# Side-chain changes in a minibinder against a CENP-V/GFA domain-containing protein

The target was the CENP-V/GFA domain-containing protein of Amanita thiersii Skay4041.

Target sequence: MPYEGTCLCKESKITIDGDAKPKFSTSCHCNDCRKCTGAPFSCVVGVPLNSIKVEGNVGTFEAKAASGNTVRRWFCKGCGSQLYLAATSEGADAYVHIGNIDAFANIPVRAEVFTKDRLHFVQPIPNAVQFELGA

Starting binder sequence: GKKLIKLIEENGKDPEDALKIAKEAAKKGEFDKEIAKIIIKGLKTVIENPEEVDEVLELARELQKKAKDKKLANKFAKVIVKNLPYP

A model of the two together, with the target as the first chain:
Amino acid sequence: MPYEGTCLCKESKITIDGDAKPKFSTSCHCNDCRKCTGAPFSCVVGVPLNSIKVEGNVGTFEAKAASGNTVRRWFCKGCGSQLYLAATSEGADAYVHIGNIDAFANIPVRAEVFTKDRLHFVQPIPNAVQFELGA
Amino acid sequence: GKKLIKLIEENGKDPEDALKIAKEAAKKGEFDKEIAKIIIKGLKTVIENPEEVDEVLELARELQKKAKDKKLANKFAKVIVKNLPYP
């Protein structure tokens, strides 16, 4: 069974191949993630890029990350909901925002990245590996 | 110390190379015995059984919590976690 989700306005749909079977979520505290979500951090699961299908009123935005890699983000043009992101380099994995897919709500957060940028009121997740920068 | 951190940074990005570095350092007594065991098990698991994602993540976090040298522990934890499928 595929994993399915929609944006806030329901104009955009994201579908992930059921064979992807993500096993853990990652929280990212970097500045780009905070700006794109409007939240203290993002929470994503990694999947193969080719496992993702998006449909509807979907836009993209590209920006150069601190690593020097260009990162593309997919979002709903109607409501702004963030759907997923990937570096544009060949072979990059994709990272899907868990908030749009109810099936991902209970996948445990086992990693935190860019913890050097964690806001002062956010507590570390005790059983997650902690990385000051990317993994 | 600093020499081992630099060695892992320069030569240890591949988990098999990191494992060789960890084993040599353990022979020289450069790790606490329990910490060496965790590092070596984590590296072996990601090399031999990378599908054991929960076990690998638990070992990496245990390493981060227990090690007194946090910088060194985090360098090994990064190698371990980076080599999981779809990190």
């Amino acid at each position: 069974m595929p994993y399915e989700g929609t944006c806030l306005c329901k104009e955009s749909k994201i579908t992930i191949d059921g064979d992807a079977k993500p096993k853990f979520s990652t929280s990212c505290h970097c500045n780009d993630c905070r700006k794109c979500t409007g939240a203290p951090f993002s929470c994503v699961v990694g999947v193969p890029l080719n496992s993702i299908k998006v449909e509807g009123n979907v836009g993209t935005f590209e920006a150069k990350a601190a690593s020097g890699n260009t990162v593309r983000r997919w979002f709903c043009k109607g409501c702004g909901s963030q759907l997923y992101l990937a570096a544009t380099s060949e072979g990059a994995d994709a990272y899907v925002h868990i908030g749009n897919i109810d099936a991902f709500a209970n996948i445990p957060v086992r990693a935190e990245v860019f913890t050097k940028d964690r806001l002062h009121f956010v507590q570390p997740i005790p059983n997650a590996v902690q990385f000051e920068l990317g993994a | 110390g600093k020499k081992l951190i630099k060695l892992i940074e320069e030569n240890g990005k591949d988990p098999e190379d990191a494992l060789k570095i960890a084993k040599e350092a353990a022979k020289k007594g450069e790790f606490d015995k329990e910490i060496a065991k965790i590092i070596i098990k984590g590296l072996k698991t990601v090399i031999e059984n990378p599908e054991e994602v929960d076990e690998v993540l638990e070992l990496a976090r245990e390493l981060q919590k227990k090690a007194k040298d946090k910088k060194l522990a985090n360098k090994f934890a990064k190698v371990i976690v980076k080599n999981l499928p779809y990190p």

All structures and binding outcomes described here were predicted by computation, and none was measured.

1. L57V/Y86V was applied to the starting binder, the first template. Binder Leu57, in helix 4, had touched target Phe24 and Arg110, and Tyr86, in the C-terminal loop, had touched target Gly46, Pro48 and Asp93. The design was a better predicted binder and became the template. The binder shifted: Val57 kept the Arg110 contact, Val86 only grazed the target, and Leu84 reached target Tyr95 and Phe131. The smaller side chains may have allowed a better seating, though their effects were not separated.

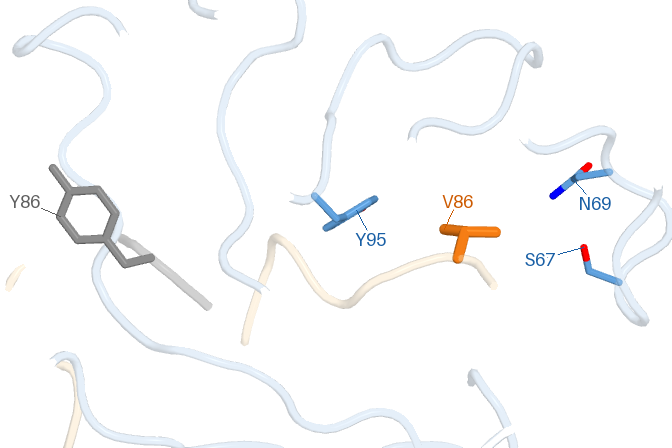
Y86V near target Ser67, Asn69 and Tyr95, with the old binder overlaid on the new pose (old side chain gray, new orange, target residues blue). Here and below, any dashes link polar atoms that lie close in one sampled model; the text goes by what most predictions agree on, which may be fewer bonds.

2. V53A/K78F altered binder Val53, which lay against target Lys23, Phe24 and Arg110, and Lys78 of helix 5, which touched target Ala135. The pair was computed to be favorable and was carried forward. The pose moved again, leaving Ala53 with little contact and placing Phe78 against target Phe24, Phe131 and Ala135, while binder Ala60 and Val81 reached target Val129. Burial of an aromatic ring among the target's phenylalanines plausibly contributed.

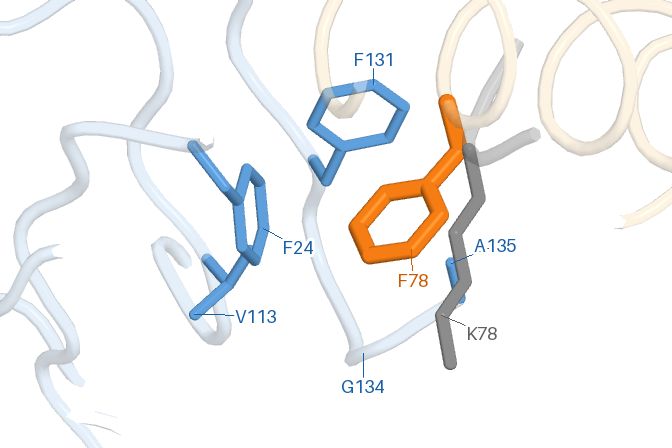
K78F with target Phe24, Val113, Phe131 and Ala135.

3. V57M/L84Y replaced binder Val57, which contacted target Arg110, Ala128 and Val129, and Leu84, which touched Arg110 and shared a backbone hydrogen bond with target Phe24. This design was predicted to bind far worse than the template and could not be placed reliably on the target. Both side chains grew, so crowding was a possible cause.

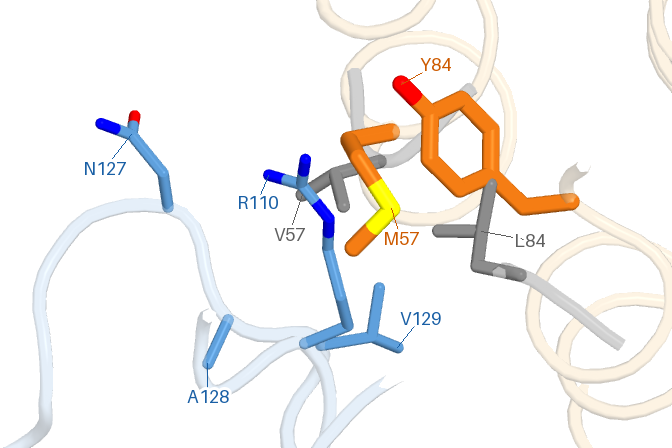
V57M/L84Y with target Arg110, Asn127, Ala128 and Val129.

4. I80M changed a residue of binder helix 5 that had no consistent contact with the target. The change was expected to help and joined the template. Met80 made no stable contact either, but binder Arg61 gained a hydrogen bond to the backbone of target Ala128. The benefit was presumably indirect, perhaps through adjusted packing of the binder's helices.

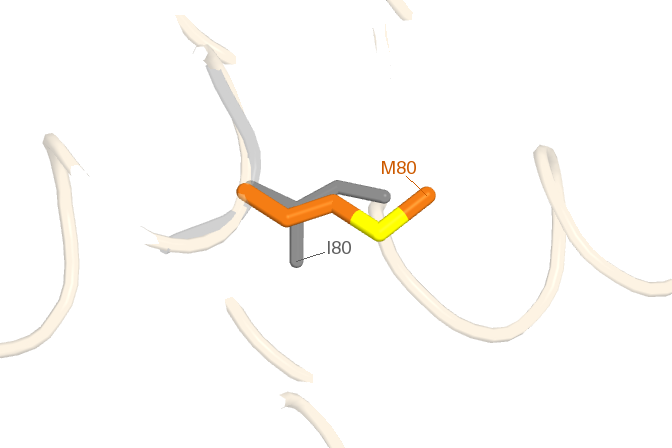
I80M, with no target residue near enough to be drawn.

5. V57N/V86W replaced two binder valines. Val57 had rested against target Arg110 and Asn127 through Val129, while Val86 had touched target Pro22, Lys23, Val45 and Ile107 and paired its backbone with that of Pro22. The result was a far poorer predicted binder. Asn57 hydrogen-bonded to the target backbone at Arg110 and Asn127, but binder Arg61 lost its bond to Ala128. Trp86 reached target Tyr3 and gave up Lys23 and Val45. The new polar bonds apparently did not make up for the lost nonpolar fit.

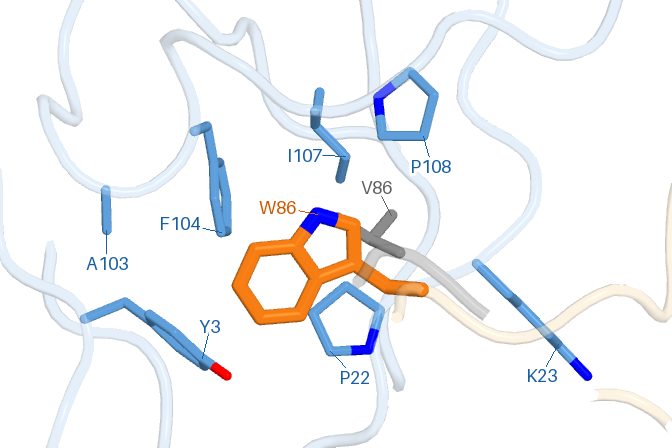
V86W among target Tyr3, Pro22, Lys23 and Ile107.

6. K82E/P87Y changed binder Lys82, in helix 5 beside target Phe24, and the terminal Pro87, which touched target Pro108. The combination was computed to be strongly unfavorable. Glu82 formed a salt bridge with target Lys23, and Tyr87 bonded to the backbone of target Ala103, yet binder Val57 and Ala60 came away from target Val129. A negative charge near target Asp93 may have been costly, although the change at the terminus could also have been responsible.

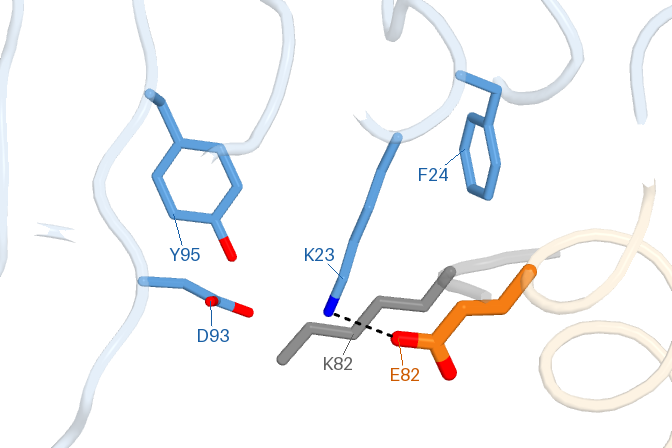
K82E with target Lys23, Phe24, Asp93 and Tyr95.

7. A53Q/P85Y involved two peripheral binder residues: Ala53 grazed target Arg110, and Pro85 lightly touched target Pro22 and Lys23. The design was predicted to bind worse. Gln53 reached target Phe24 and Tyr85 lay against target Lys21 and Lys23, but binder Val57 lost Arg110 and Phe78 lost Phe24. Contacts at the rim seemed to come at the expense of more central ones.

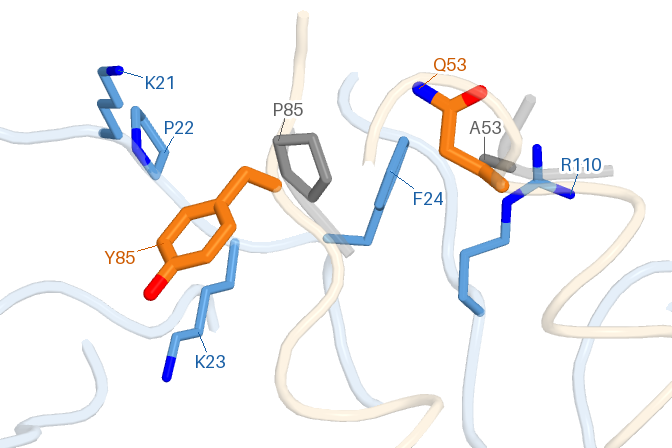
A53Q/P85Y with target Lys21, Lys23, Phe24 and Arg110.

8. Q64M/K82Q replaced binder Gln64, which hydrogen-bonded from helix 4 to the backbone of target Gln130, and Lys82, which leaned on target Phe24. These changes were expected to hurt considerably. Met64 touched target Phe131 and Gln82 touched target Lys23 and Phe24, while binder Val57, Ala60 and Val81 all lost target Val129. Methionine cannot reproduce the amide's bond to a strand backbone, and glutamine lacks lysine's charge; either loss could have mattered.

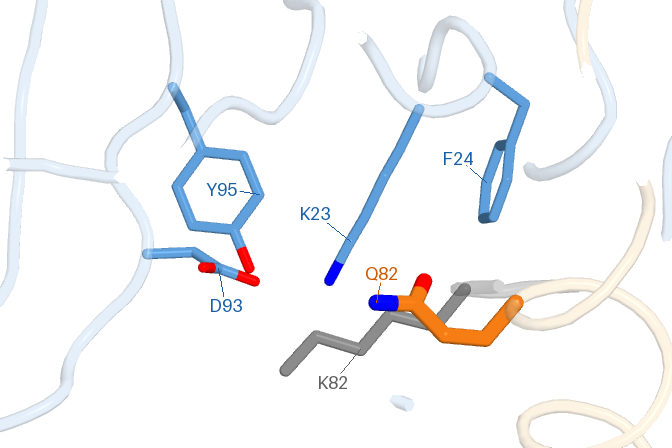
K82Q beside target Lys23, Phe24, Asp93 and Tyr95.

9. R61M/K82Y exchanged binder Arg61, which bonded to the backbone of target Ala128 and touched Val129, together with Lys82, the neighbor of target Phe24. The design was a much poorer predicted binder. Met61 kept Val129 without the hydrogen bond, and Tyr82 bonded to target Tyr95, but binder Val57 and Ala60 parted from Val129. Removing a polar anchor and two positive charges may have loosened the seating of helix 4.

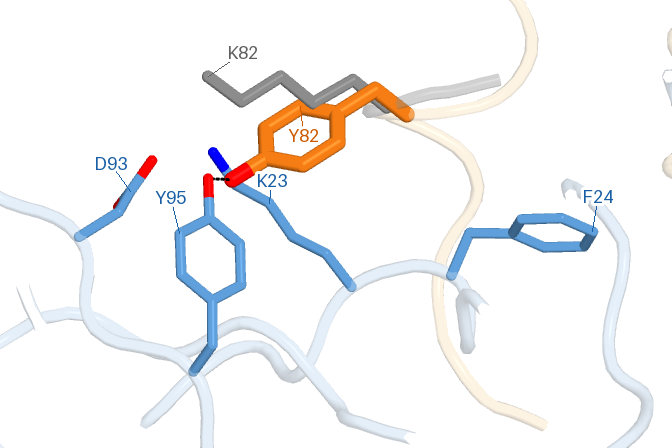
K82Y with target Lys23, Phe24, Asp93 and Tyr95.

10. R61Y/V86G changed binder Arg61, the partner of target Ala128 and Val129, and Val86, which sat among target Pro22, Lys23, Val45 and Ile107. Binding was predicted to be far worse, and no dependable arrangement of the complex emerged. Any explanation therefore rested on chemistry alone: tyrosine lacks arginine's flexible hydrogen-bond donors, and glycine offers no side chain to bury while making a loop more mobile.

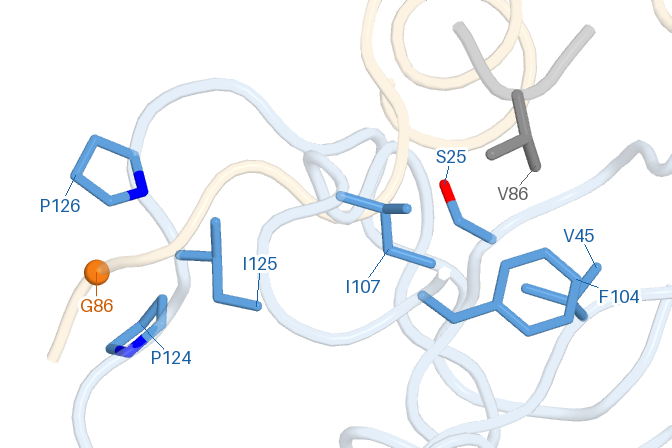
V86G, overlaid on the template's pose, with target Ser25, Val45, Phe104 and Ile107.

11. V57L/V86Y restored two starting residues in place of binder Val57, which touched target Arg110 and Asn127 through Val129, and Val86, which touched target Pro22, Lys23, Val45 and Ile107. The reversion was computed to be highly unfavorable. Leu57 retained only Arg110, and Tyr86 only Pro22 and Ile107. The binder's loop also lost its backbone bonds to target Pro22 and Phe24. In agreement with design 1, compact valine appeared to fit one or both sites better.

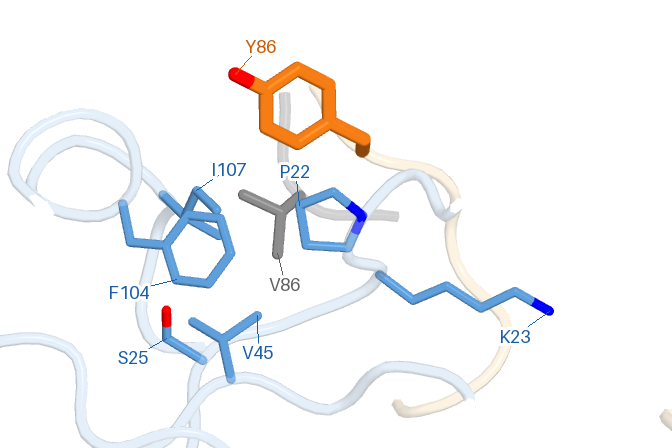
V86Y among target Pro22, Lys23, Val45 and Ile107.

12. N83D/P85M altered binder Asn83, at the end of helix 5, which brushed target Lys23, and Pro85, which brushed Pro22 and Lys23. This design was predicted to bind much worse. Asp83 had no lasting contact, whereas Met85 met target Phe24 and Phe131 and made a backbone bond with target Gly46 in a shifted pose. Binder Ala60, Arg61 and Phe78 each lost an interaction. Met85 may have competed with Phe78 for the aromatic patch.

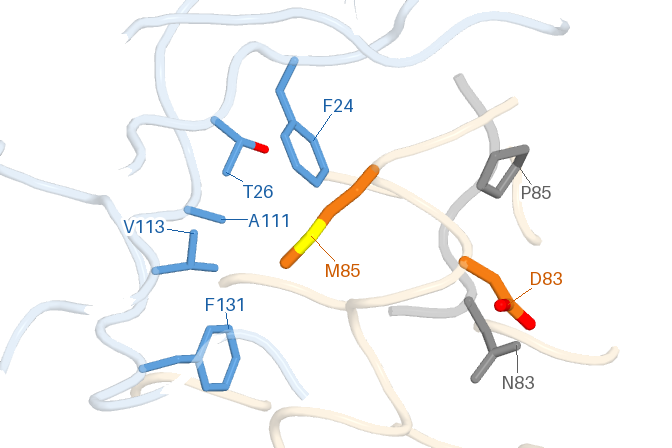
N83D/P85M near target Phe24, Thr26 and Phe131, with the old binder overlaid on the new pose.

13. Q64I/N74W replaced binder Gln64, bonded to the backbone of target Gln130, and Asn74 of helix 5, which touched target Phe131. The pair was expected to hurt substantially. Trp74 spread across target Phe131, Glu132 and Leu133, but Ile64 only skimmed the strand, and binder Phe78 and Lys82 lost target Phe24. As in design 8, the missing hydrogen bond was a candidate cause; the bulky tryptophan may also have displaced helix 5.

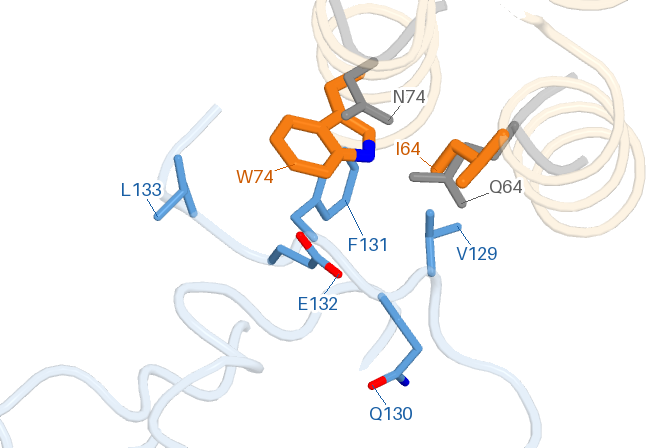
Q64I/N74W along target Val129 through Leu133.

14. K13G/A77P changed binder Lys13, a loop residue without regular target contact, and Ala77, which faced target Phe131 from helix 5. A far poorer predicted binder resulted, with no trustworthy placement on the target. Proline lacks the backbone amide hydrogen that a helix uses, so distortion of helix 5 was plausible, though an effect of Gly13 was not excluded.

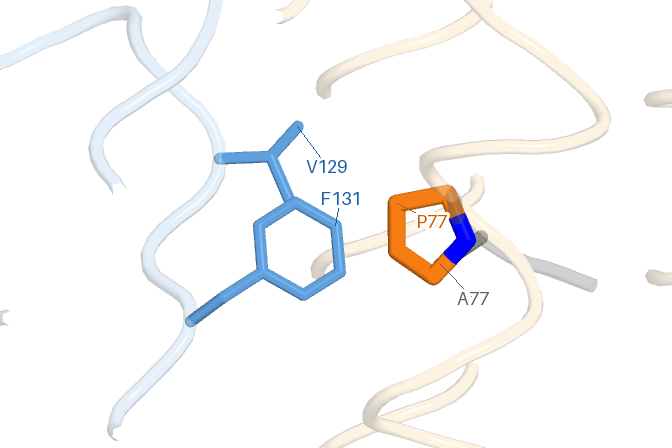
A77P, overlaid on the template's pose, with target Val129 and Phe131.

15. I39A/L59A/P87Q altered binder Ile39 in helix 3 and Leu59 in helix 4, neither in sustained contact with the target, and Pro87, which touched target Pro108. The design was predicted to bind better and became the template. None of the new residues held a stable target contact, so the contacts did not explain the gain.

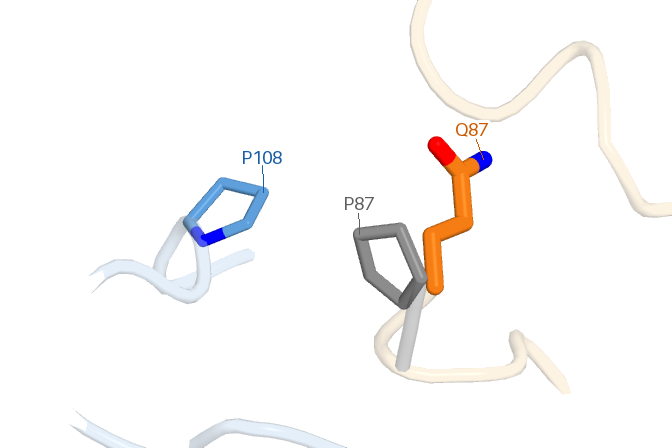
P87Q beside target Pro108.

16. V57L/K82M replaced binder Val57, set against target Arg110, Ala128 and Val129, and Lys82. In this template Lys82 touched target Phe24, formed salt bridges with Glu90 and Asp93, and hydrogen-bonded to Tyr95. The changes were computed to be very unfavorable. Met82 kept only Phe24, Leu57 lost Ala128, and binder Asp54 and Arg61 lost their bonds to target Arg110 and Ala128, respectively. Methionine mimics lysine's nonpolar stem without the charged tip that this acidic patch probably favored, and leucine may have crowded helix 4.

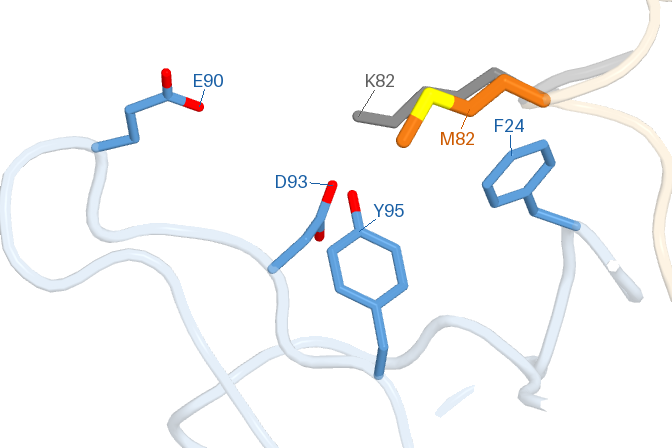
K82M with target Phe24, Glu90, Asp93 and Tyr95.

17. V57L/V81M again changed binder Val57, next to target Arg110, Ala128 and Val129, now with Val81 of helix 5, which nestled among target Phe24, Ala111, Val129 and Phe131. Predicted binding was much worse. Leu57 held only Arg110, Met81 traded Phe131 for Arg110, and the salt bridges from binder Asp54 to target Arg110 and from binder Lys82 to target Asp93 disappeared. Longer side chains may have propped apart closely fitting surfaces.

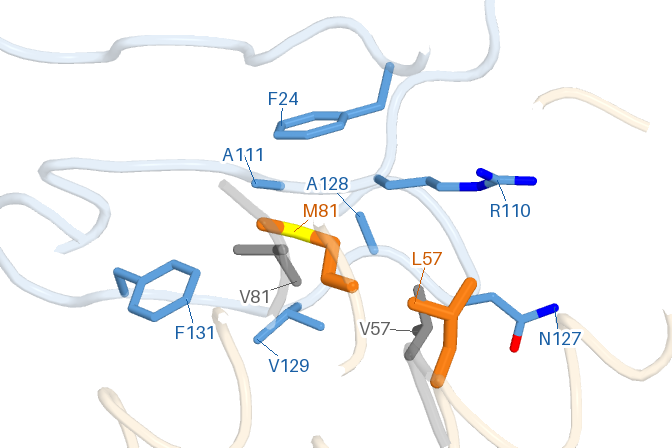
V57L/V81M with target Phe24, Arg110, Ala111, Val129 and Phe131.

18. F78Q/L84I exchanged binder Phe78, which contacted target Phe24, Phe131 and Ala135, and Leu84, which touched target Arg110 and made a backbone bond with Phe24. This design was a far poorer predicted binder. Neither Gln78 nor Ile84 kept its interaction with Phe24, and binder Val81 lost target Ala111 and Phe131. A polar amide was probably a weak substitute for the ring, and the branching of isoleucine close to the backbone may have disturbed the loop.

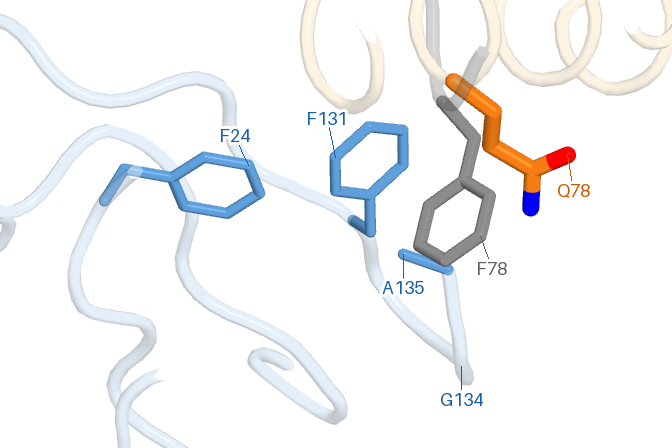
F78Q with target Phe24, Phe131, Gly134 and Ala135.

Design 15 was the best overall and was predicted to bind far better than the starting binder. It carried I39A/V53A/L57V/L59A/K78F/I80M/Y86V/P87Q.

Final binder sequence: GKKLIKLIEENGKDPEDALKIAKEAAKKGEFDKEIAKIAIKGLKTVIENPEEADEVVEAARELQKKAKDKKLANKFAFVMVKNLPVQ

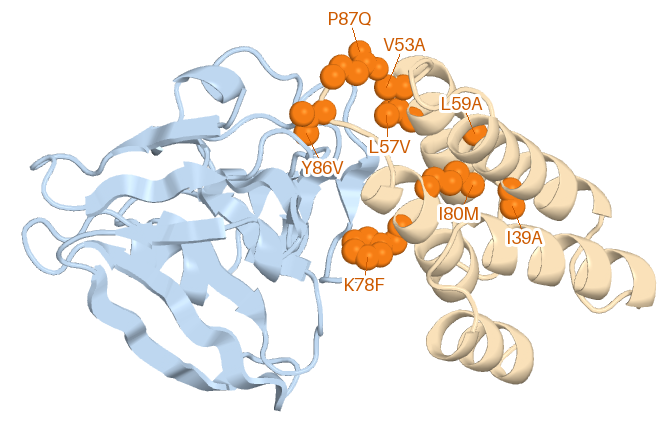
The whole final complex, with the target pale blue, the binder pale orange and side chains that differ from the start as orange spheres.

Most changes were made in combination, so the preferences of single positions remained inferences. The predictions favored a closely fitted nonpolar center, with an aromatic ring at binder position 78 against target Phe24 and Phe131, and compact binder residues (Val57, Ala60, Ala77 and Val81) over the target strand bearing Val129 and Phe131. In the binder's terminal loop they favored Leu84 and Val86, whose backbones bonded to target Phe24 and Pro22, with the valine tucked against target Val45 and Ile107.

Around that center, the predictions favored matched polar groups: binder Asp54 opposite target Arg110, the hydrogen-bonding Arg61 and Gln64 on the target backbone at Ala128 and Gln130, and a positive Lys82 facing target Glu90, Asp93 and Tyr95. They disfavored designs with larger side chains at binder positions 57 or 81, aromatic residues or glycine at 86, proline within helix 5, or replacements of Arg61, Gln64 or Lys82. Bulky additions at the rim were likewise disfavored when their new contacts came with the loss of central ones.